Review of a minibinder against a large polyvalent protein associated domain

The binder covers a sheet of β-strands and its bordering loops on the target, a large polyvalent protein associated domain-containing protein from Eubacteriales. This surface mixes exposed tryptophan and tyrosine rings with many aspartates and glutamates. All structures and binding outcomes described here are computed, and none is measured.

Target sequence: MKDNLELERGDIAIDREMDVDCDIGQEITVYIETWFDVDKKFGVHTSDDENAWLNMYGKFNPFEDMLRIECEISRENGSSYFDYEPTSAESQLIKDMITEKIKEEYDQTPQELCEEITEGPVMGGM

Starting binder sequence: GKNYVIIIPVPKRYAEEFVKLLEEVLRENGLEPIVEIKVTPEGDELIFDITLYDATKEQAKAVFKFKHRFKQRMEREERRQ

Structure prediction before any mutation:
């Protein structure tokens, strides 16, 4: 499966909402919009359910430079979950897209976004 | 629009908080007139069976994102213990 999938910039978009793990300030979760046929691209079987829906989440730790991708296929009678193992190129692409989105929405780096939330309100001098 | 079904198992100890937040998401996204919720207890969990009738993709996405966000919140609470 992974050897035959090559996610490209035109296949996905990073949603503007970010969920930062405030307790440890280390992981940023984003929803990833997908613009491809799930059966063909991932080899995940969805053909029996007309309303099947792929939810893809990127989980980026900018301090360790680590990205995990969690996926959910939602169907009328429940969800199934799997992790997508990106290639090095896909991982770097998605990290870059998350970084670009954070800069666009917050004018910050991913590390700055995590540190701002864990430090609380910013005091004067900023 | 399409009909969507979202199934969310929630441990009973988190159920009160879950309901408060779910109601906010439904209200913010205009889902109140098109949502049906069935709650079934299973062991230590409540299973929230949420059906959205004739919803937009954006409305359904909001509920799926909430499902995932609340799951992350519960996992963070477990780490603190």
């Amino acid at each position: 499966m992974k050897d035959n999938l090559e996610l490209e910039r035109g296949d996905i978009a990073i949603d503007r909402e970010m969920d930062v793990d405030c307790d440890i300030g280390q992981e940023i979760t984003v929803y990833i919009e997908t613009w491809f046929d799930v059966d063909k691209k991932f080899g995940v079987h969805t053909s029996d359910d007309e309303n099947a829906w792929l939810n893809m989440y990127g989980k980026f730790n900018p301090f360790e430079d680590m990205l995990r991708i969690e996926c959910e296929i939602s169907r009328e009678n429940g969800s199934s979950y799997f992790d997508y193992e990106p290639t090095s190129a896909e991982s770097q692409l998605i990290k870059d897209m998350i970084t670009e989105k954070i800069k666009e929405e917050y004018d910050q780096t991913p590390q700055e976004l995590c540190e701002e939330i864990t430090e609380g309100p910013v005091m004067g001098g900023m | 629009g399409k009909n969507y079904v979202i199934i969310i198992p929630v441990p009973k100890r988190y159920a009160e908080e879950f309901v408060k937040l779910l109601e906010e998401v439904l209200r913010e996204n205009g889902l109140e007139p098109i949502v049906e919720i069935k709650v079934t207890p299973e062991g230590d969990e409540l299973i929230f069976d949420i059906t959205l009738y004739d919803a937009t993709k954006e409305q359904a996405k909001a509920v799926f994102k909430f499902k995932h966000r609340f799951k992350q919140r519960m996992e963070r609470e477990e780490r603190r213990q």

The 81-residue binder meets the target mainly through its second helix, with further contacts from its first strand. Each round mutates the incumbent, meaning the best design so far, and is judged against it. Target residues are labelled as such, and all others belong to the binder.

Round 1. With valine 5 to alanine and histidine 68 to arginine, predicted binding weakens sharply. In the starting design, Val5 on the first strand rests against target Glu76, while His68 on the helix lies on target Tyr57 and hydrogen-bonds to target Lys59 and Glu70. The variant has no reliable placement on the target, and the loss cannot be assigned to either mutation.

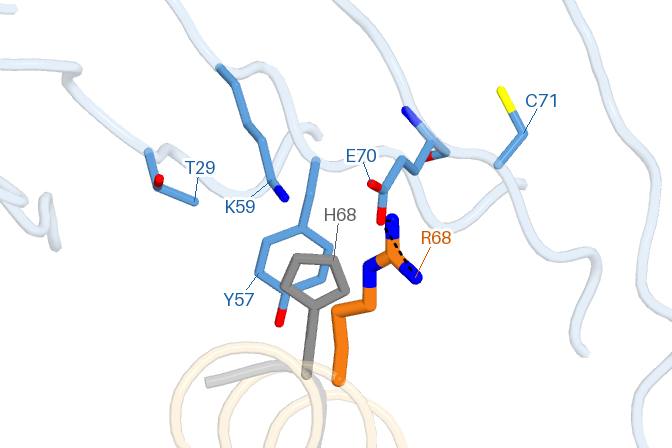
Histidine 68 to arginine, with the old side chain in gray, the new one in orange, and target residues including Tyr57, Lys59 and Glu70 in blue. The close-ups each come from a single predicted structure, whose polar contacts are dashed; the text goes by what most predictions agree on, which may be fewer bonds.

Round 2. For predicted binding, the combination of lysine 61 to aspartate, phenylalanine 64 to asparagine and lysine 67 to tyrosine is strongly detrimental. Along the helix, Lys61 normally pairs with target Asp15 and Glu33, Phe64 covers target Asn55 and Ser74, and Lys67 pairs with target Glu72. The new contacts are uncertain, but making the helix more negative probably suits this acidic surface poorly.

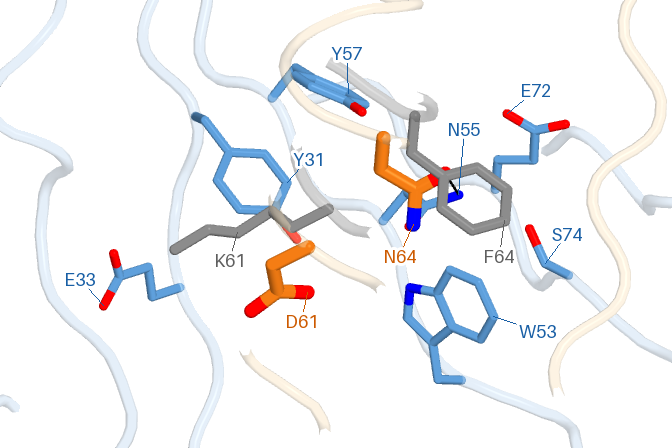
Phenylalanine 64 to asparagine and lysine 61 to aspartate, with target Tyr31, Glu33, Asn55 and Ser74.

Round 3. Swapped into the incumbent, valine 5 to arginine, lysine 65 to arginine and histidine 68 to phenylalanine impair predicted binding. The original Lys65 forms salt bridges from the helix to target Asp15 and Glu17 and leans on target Tyr31. Arginine keeps that charge, whereas phenylalanine cannot make the hydrogen bonds of His68. No dependable complex emerges to show which change matters.

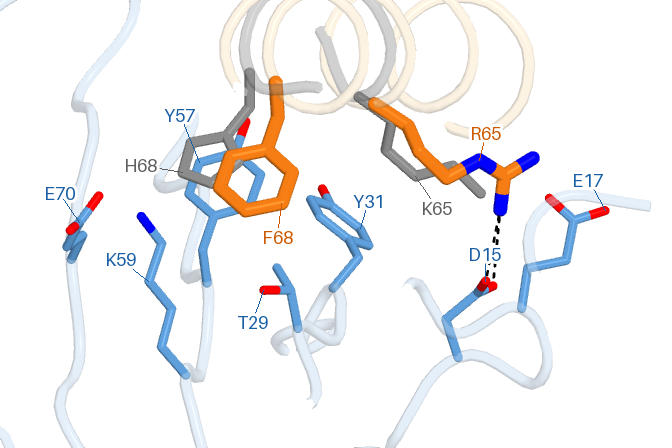
Lysine 65 to arginine and histidine 68 to phenylalanine, with target Asp15, Glu17, Tyr31 and Tyr57.

Round 4. With lysine 67 to glutamate and arginine 69 to histidine, modelled binding weakens. Lys67 bridges to target Glu72 and hydrogen-bonds to target Ser79 and Tyr81, while Arg69, further along the helix, only grazes target Glu17. Repulsion between Glu67 and target Glu72 is a plausible cause, though the variant's position is unresolved.

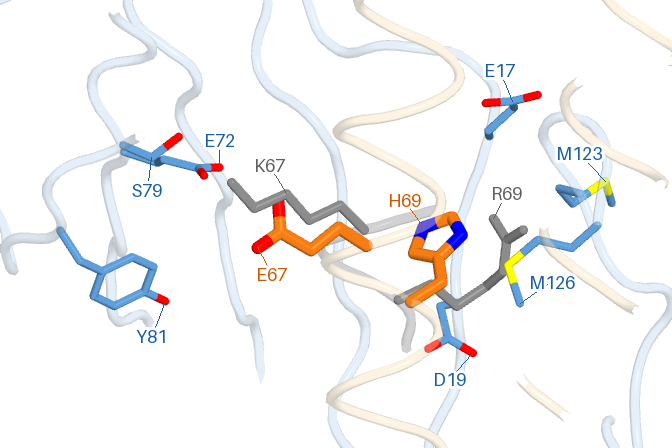
Lysine 67 to glutamate and arginine 69 to histidine, with target Glu17, Glu72, Ser79 and Tyr81.

Round 5. For computed binding, the set of lysine 61 to leucine, histidine 68 to leucine and arginine 76 to lysine is highly detrimental. Leucine can reproduce neither the salt bridges of Lys61 nor the hydrogen bonds of His68. Lysine keeps the charge of Arg76, which pairs with target Asp19, but has less reach. The model cannot place this variant with confidence.

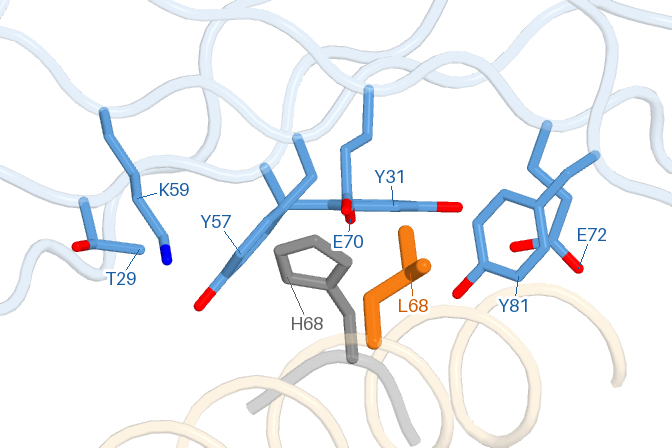
Histidine 68 to leucine, with target Tyr57, Lys59 and Glu70.

Round 6. Introduced together, isoleucine 7 to leucine, lysine 57 to alanine and arginine 79 to leucine boost predicted binding. On the first strand, Ile7 only brushes target Gly78, whereas Leu7 settles against target Asn77 and Gly78. On the helix, Ala57 gives up the lysine's contact with target Trp53, and Leu79 trades a salt bridge to target Asp21 for a faint touch on target Ile24, which Arg76 now also contacts. The new packing may outweigh the losses, but no mutation can be credited alone. This variant becomes the incumbent.

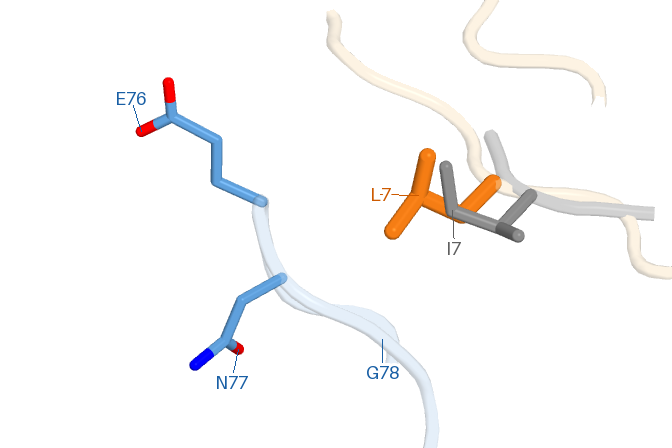
Isoleucine 7 to leucine, with target Glu76, Asn77 and Gly78.

Round 7. With phenylalanine 64 to aspartate, lysine 67 to tyrosine and histidine 68 to arginine, predicted binding falls steeply. The incumbent's Phe64 sits against target Trp53, Asn55 and Ser74, with a backbone hydrogen bond to target Tyr57. The variant finds no convincing fit, perhaps because it removes both that ring and the charge facing target Glu72.

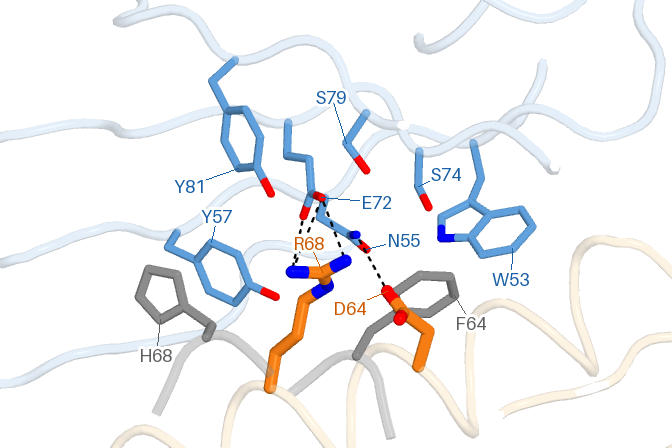
Phenylalanine 64 to aspartate and histidine 68 to arginine, with target Trp53, Asn55, Tyr57 and Glu72.

Round 8. For modelled binding, pairing lysine 61 to glutamate with phenylalanine 64 to lysine is severely detrimental. The first reverses the charge that meets target Asp15 and Glu33, and the second replaces the ring beside target Trp53 with a flexible, charged chain. Either could be costly, and the resulting geometry is uncertain.

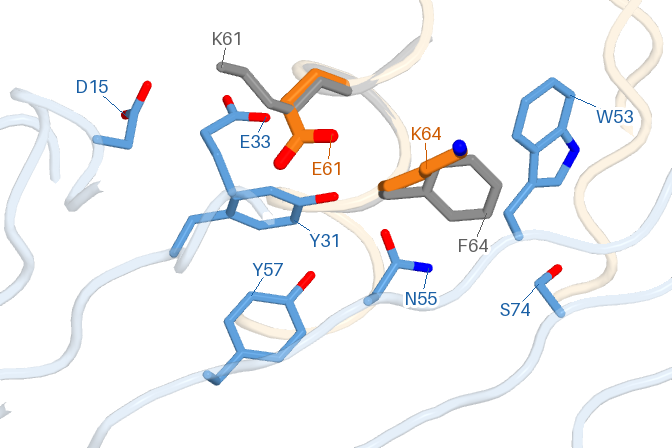
Phenylalanine 64 to lysine and lysine 61 to glutamate, laid onto the earlier design's pose, with target Asp15, Glu33, Trp53 and Asn55.

Round 9. Swapped in alone, lysine 61 to arginine impairs predicted binding. Arg61 retains the contact with target Tyr31 and the salt bridge to target Glu33, and also reaches target Trp53, but it no longer pairs with target Asp15. Elsewhere, Lys2 loses a hydrogen bond to the backbone of target Glu50, and Leu7 leaves target Gly78. Positive charge alone seems insufficient here, with lysine's slimmer tip apparently fitting better.

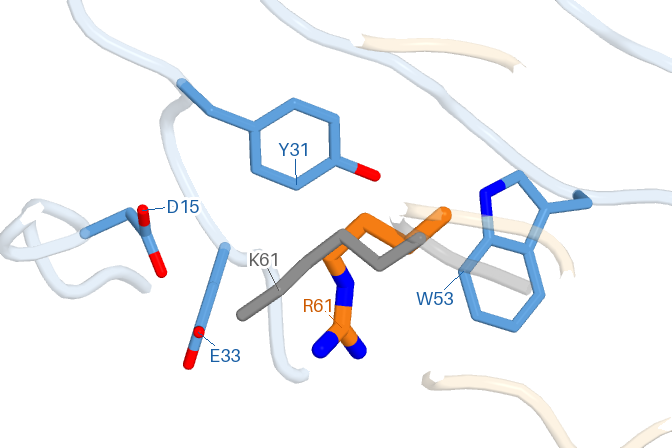
Lysine 61 to arginine, with target Asp15, Tyr31, Glu33 and Trp53.

Round 10. With phenylalanine 64 to glutamate, computed binding weakens. Glu64 still lies against target Trp53 and Asn55 and adds hydrogen bonds to target Asn55 and Ser74, while Ala60 comes into contact with target Trp53. However, the new carboxylate sits close to target Glu72. The added hydrogen bonds apparently fail to repay that repulsion and the loss of the ring.

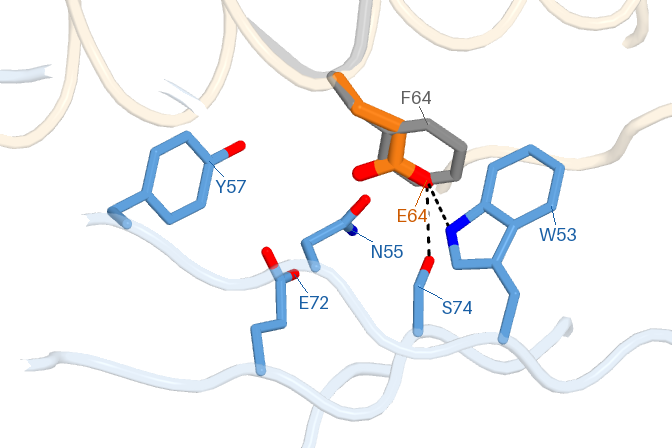
Phenylalanine 64 to glutamate, with target Trp53, Asn55, Glu72 and Ser74.

Round 11. For predicted binding, tyrosine 4 to alanine together with alanine 60 to isoleucine is beneficial. A contact with target Trp53 passes from strand to helix: Ala4 loses the tyrosine's hold on it, and Ile60 reaches it where alanine makes no lasting contact. A branched hydrophobic side chain plausibly suits the indole ring, though the two effects are not separated. Both mutations are carried forward.

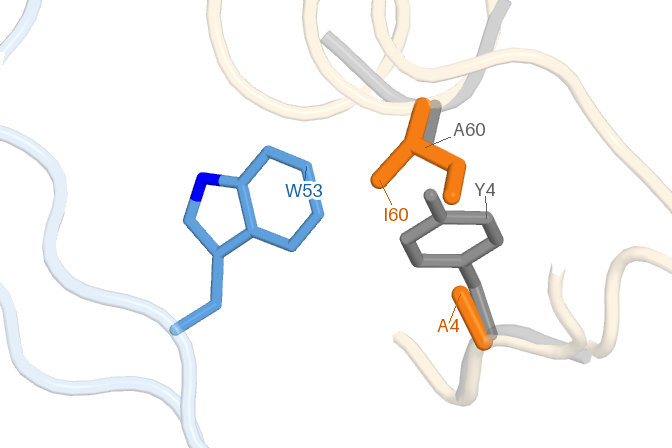
Tyrosine 4 to alanine and alanine 60 to isoleucine, with target Trp53.

Round 12. Placed in the new incumbent, alanine 57 to methionine boosts modelled binding. Ala57 scarcely reaches target Trp53, whereas Met57 lies against it, and Ala4 now does too. The gain comes although Lys67 loses its hydrogen bond to target Tyr81 and Arg69 loses contact with target Met126. Methionine's long, flexible, nonpolar chain probably covers more of the indole. The mutation is kept.

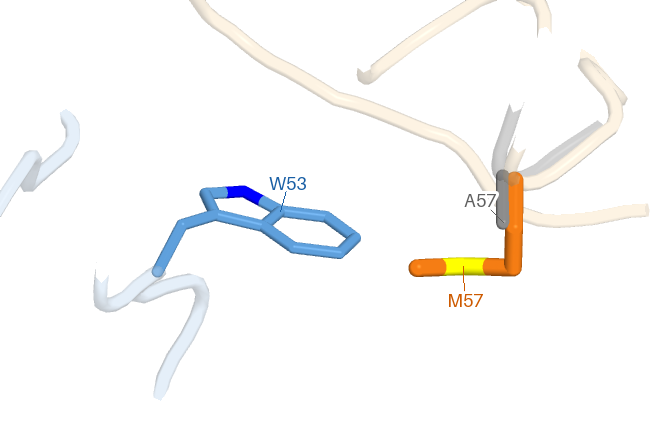
Alanine 57 to methionine, with target Trp53.

Round 13. With lysine 61 to phenylalanine and histidine 68 to arginine, predicted binding weakens greatly. Phenylalanine cannot keep the salt bridge to target Glu33, and arginine may be too long for the place where His68 meets target Tyr57 and Glu70. Without a trustworthy model of the complex, both explanations remain tentative.

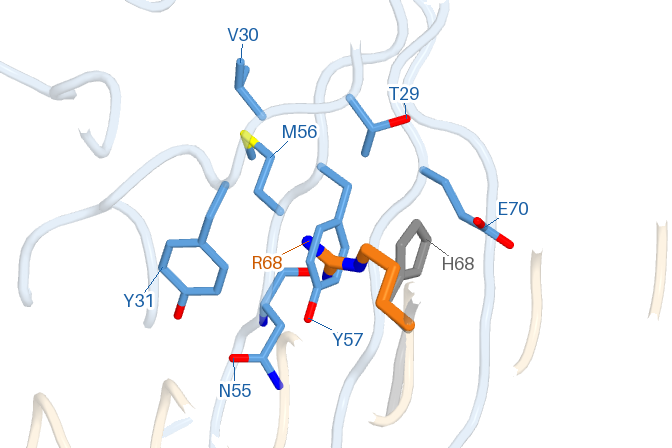
Histidine 68 to arginine, laid onto the earlier design's pose, with target Thr29, Tyr31, Tyr57 and Glu70.

Round 14. For computed binding, combining valine 5 to isoleucine, phenylalanine 64 to histidine and arginine 80 to threonine is strongly detrimental. Ile5 stays on target Glu76. His64 keeps contact with target Trp53 and hydrogen-bonds to target Asn55 but leaves target Ser74, while Thr80 loses the arginine's salt bridge to target Asp23 and its contact with target Ile24. The binder also shifts, parting Ala4 from target Trp53 and breaking the links from His68 and Lys71 to target Glu70, so the cost may be spread across the interface.

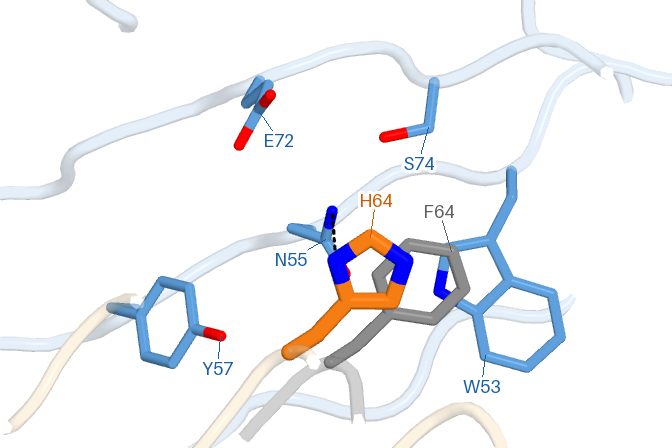
Phenylalanine 64 to histidine, with target Trp53, Asn55, Tyr57 and Ser74.

Round 15. Swapped in alone, lysine 67 to tyrosine severely impairs predicted binding. Lys67 offers a salt bridge to target Glu72 and a hydrogen bond to target Ser79, and with a bulky, neutral ring there the binder has no well-defined docking position. This mutation could by itself account for the losses in rounds 2 and 7.

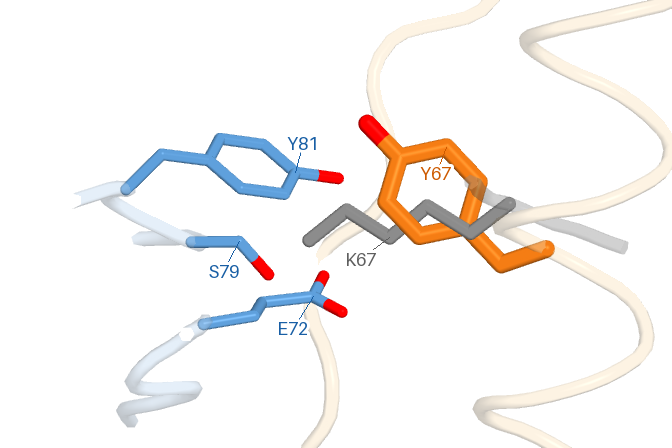
Lysine 67 to tyrosine, with target Glu72, Ser79 and Tyr81.

Round 16. With histidine 68 to phenylalanine, modelled binding drops sharply. Phe68 spreads over target Thr29, Val30, Tyr31 and Tyr57 but cannot hydrogen-bond to target Glu70. Lys61 leaves target Tyr31 and Glu33, and Phe64 loses its backbone hydrogen bond to target Tyr57. New links from Lys65 to target Glu33 and from Asn3 to target Asn51 do not compensate. The larger, nonpolar ring seems to gain its packing at its neighbours' expense.

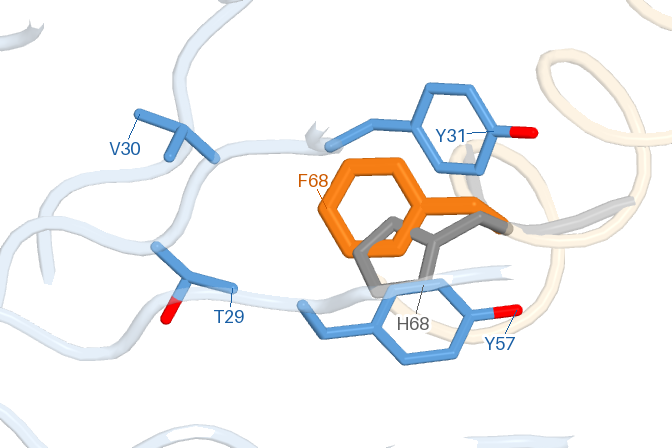
Histidine 68 to phenylalanine, with the old binder laid onto the new pose beside target Thr29, Val30, Tyr31 and Tyr57.

Round 17. For predicted binding, leucine 7 to glycine with arginine 76 to histidine is highly detrimental. Glycine removes the side chain resting on target Asn77 and Gly78 and may loosen the strand. Histidine, short and mostly neutral, is unlikely to replace Arg76 against target Asp21 and Ile24. No reliable arrangement is found, and the two effects cannot be separated.

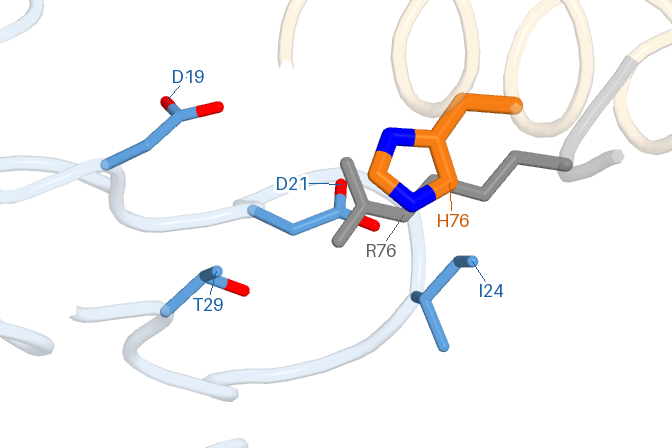
Arginine 76 to histidine, with target Asp19, Asp21 and Ile24.

Round 18. Introduced into the incumbent, lysine 61 to arginine, phenylalanine 64 to arginine and lysine 65 to arginine greatly impair computed binding. The charges facing target Asp15, Glu17 and Glu33 are preserved, but the ring beside target Trp53 is gone and the binding mode is unclear. Extra positive charge appears to be no substitute for shape, even on an acidic surface.

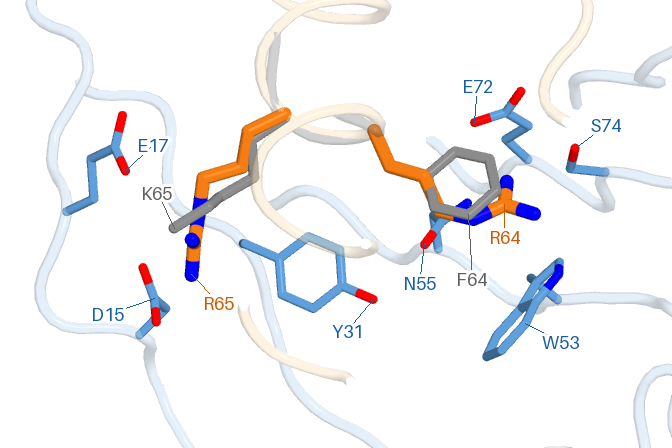
Phenylalanine 64 to arginine and lysine 65 to arginine, laid onto the earlier design's pose, with target Asp15, Glu17, Tyr31 and Trp53.

The best design overall is the variant from round 12, which differs from the start by Ala4, Leu7, Met57, Ile60 and Leu79. It is predicted to bind far better than the start, and its interface is modelled with confidence.

Final binder sequence: GKNAVILIPVPKRYAEEFVKLLEEVLRENGLEPIVEIKVTPEGDELIFDITLYDATMEQIKAVFKFKHRFKQRMEREELRQ

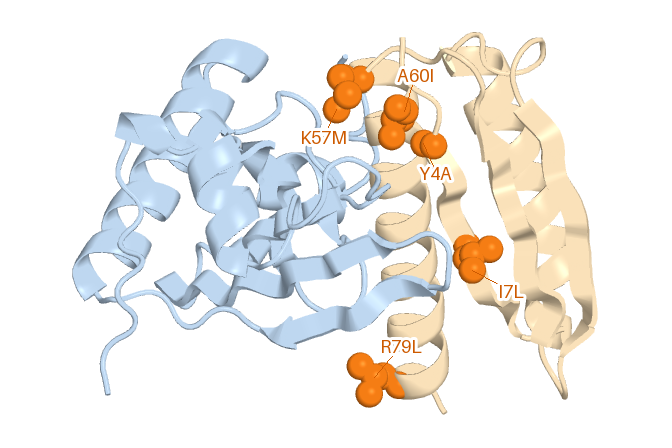
The whole final complex, with the target in pale blue, the binder in pale orange and the side chains that differ from the start as orange spheres.

The predictions favor a helix that covers the target's aromatic rings while pairing with the acids around them. Target Trp53 is best served by nonpolar side chains, namely Met57, Ile60 (tested only with Ala4) and the ring of Phe64. Single mutations also support lysine at 61 for target Glu33, lysine at 67 for target Glu72, and a compact, hydrogen-bonding histidine at 68 for target Tyr57 and Glu70. Less direct evidence, from contacts and combined mutations, favors Leu7 against target Asn77 and Gly78, Lys65 toward target Asp15 and Glu17, and Arg76 and Arg80 toward target Asp21 and Asp23. The predictions argue against acidic residues at binder positions 61, 64 and 67, arginine at 61, polar replacements for Phe64, tyrosine at 67 and phenylalanine at 68, even where the new side chain adds contacts of its own.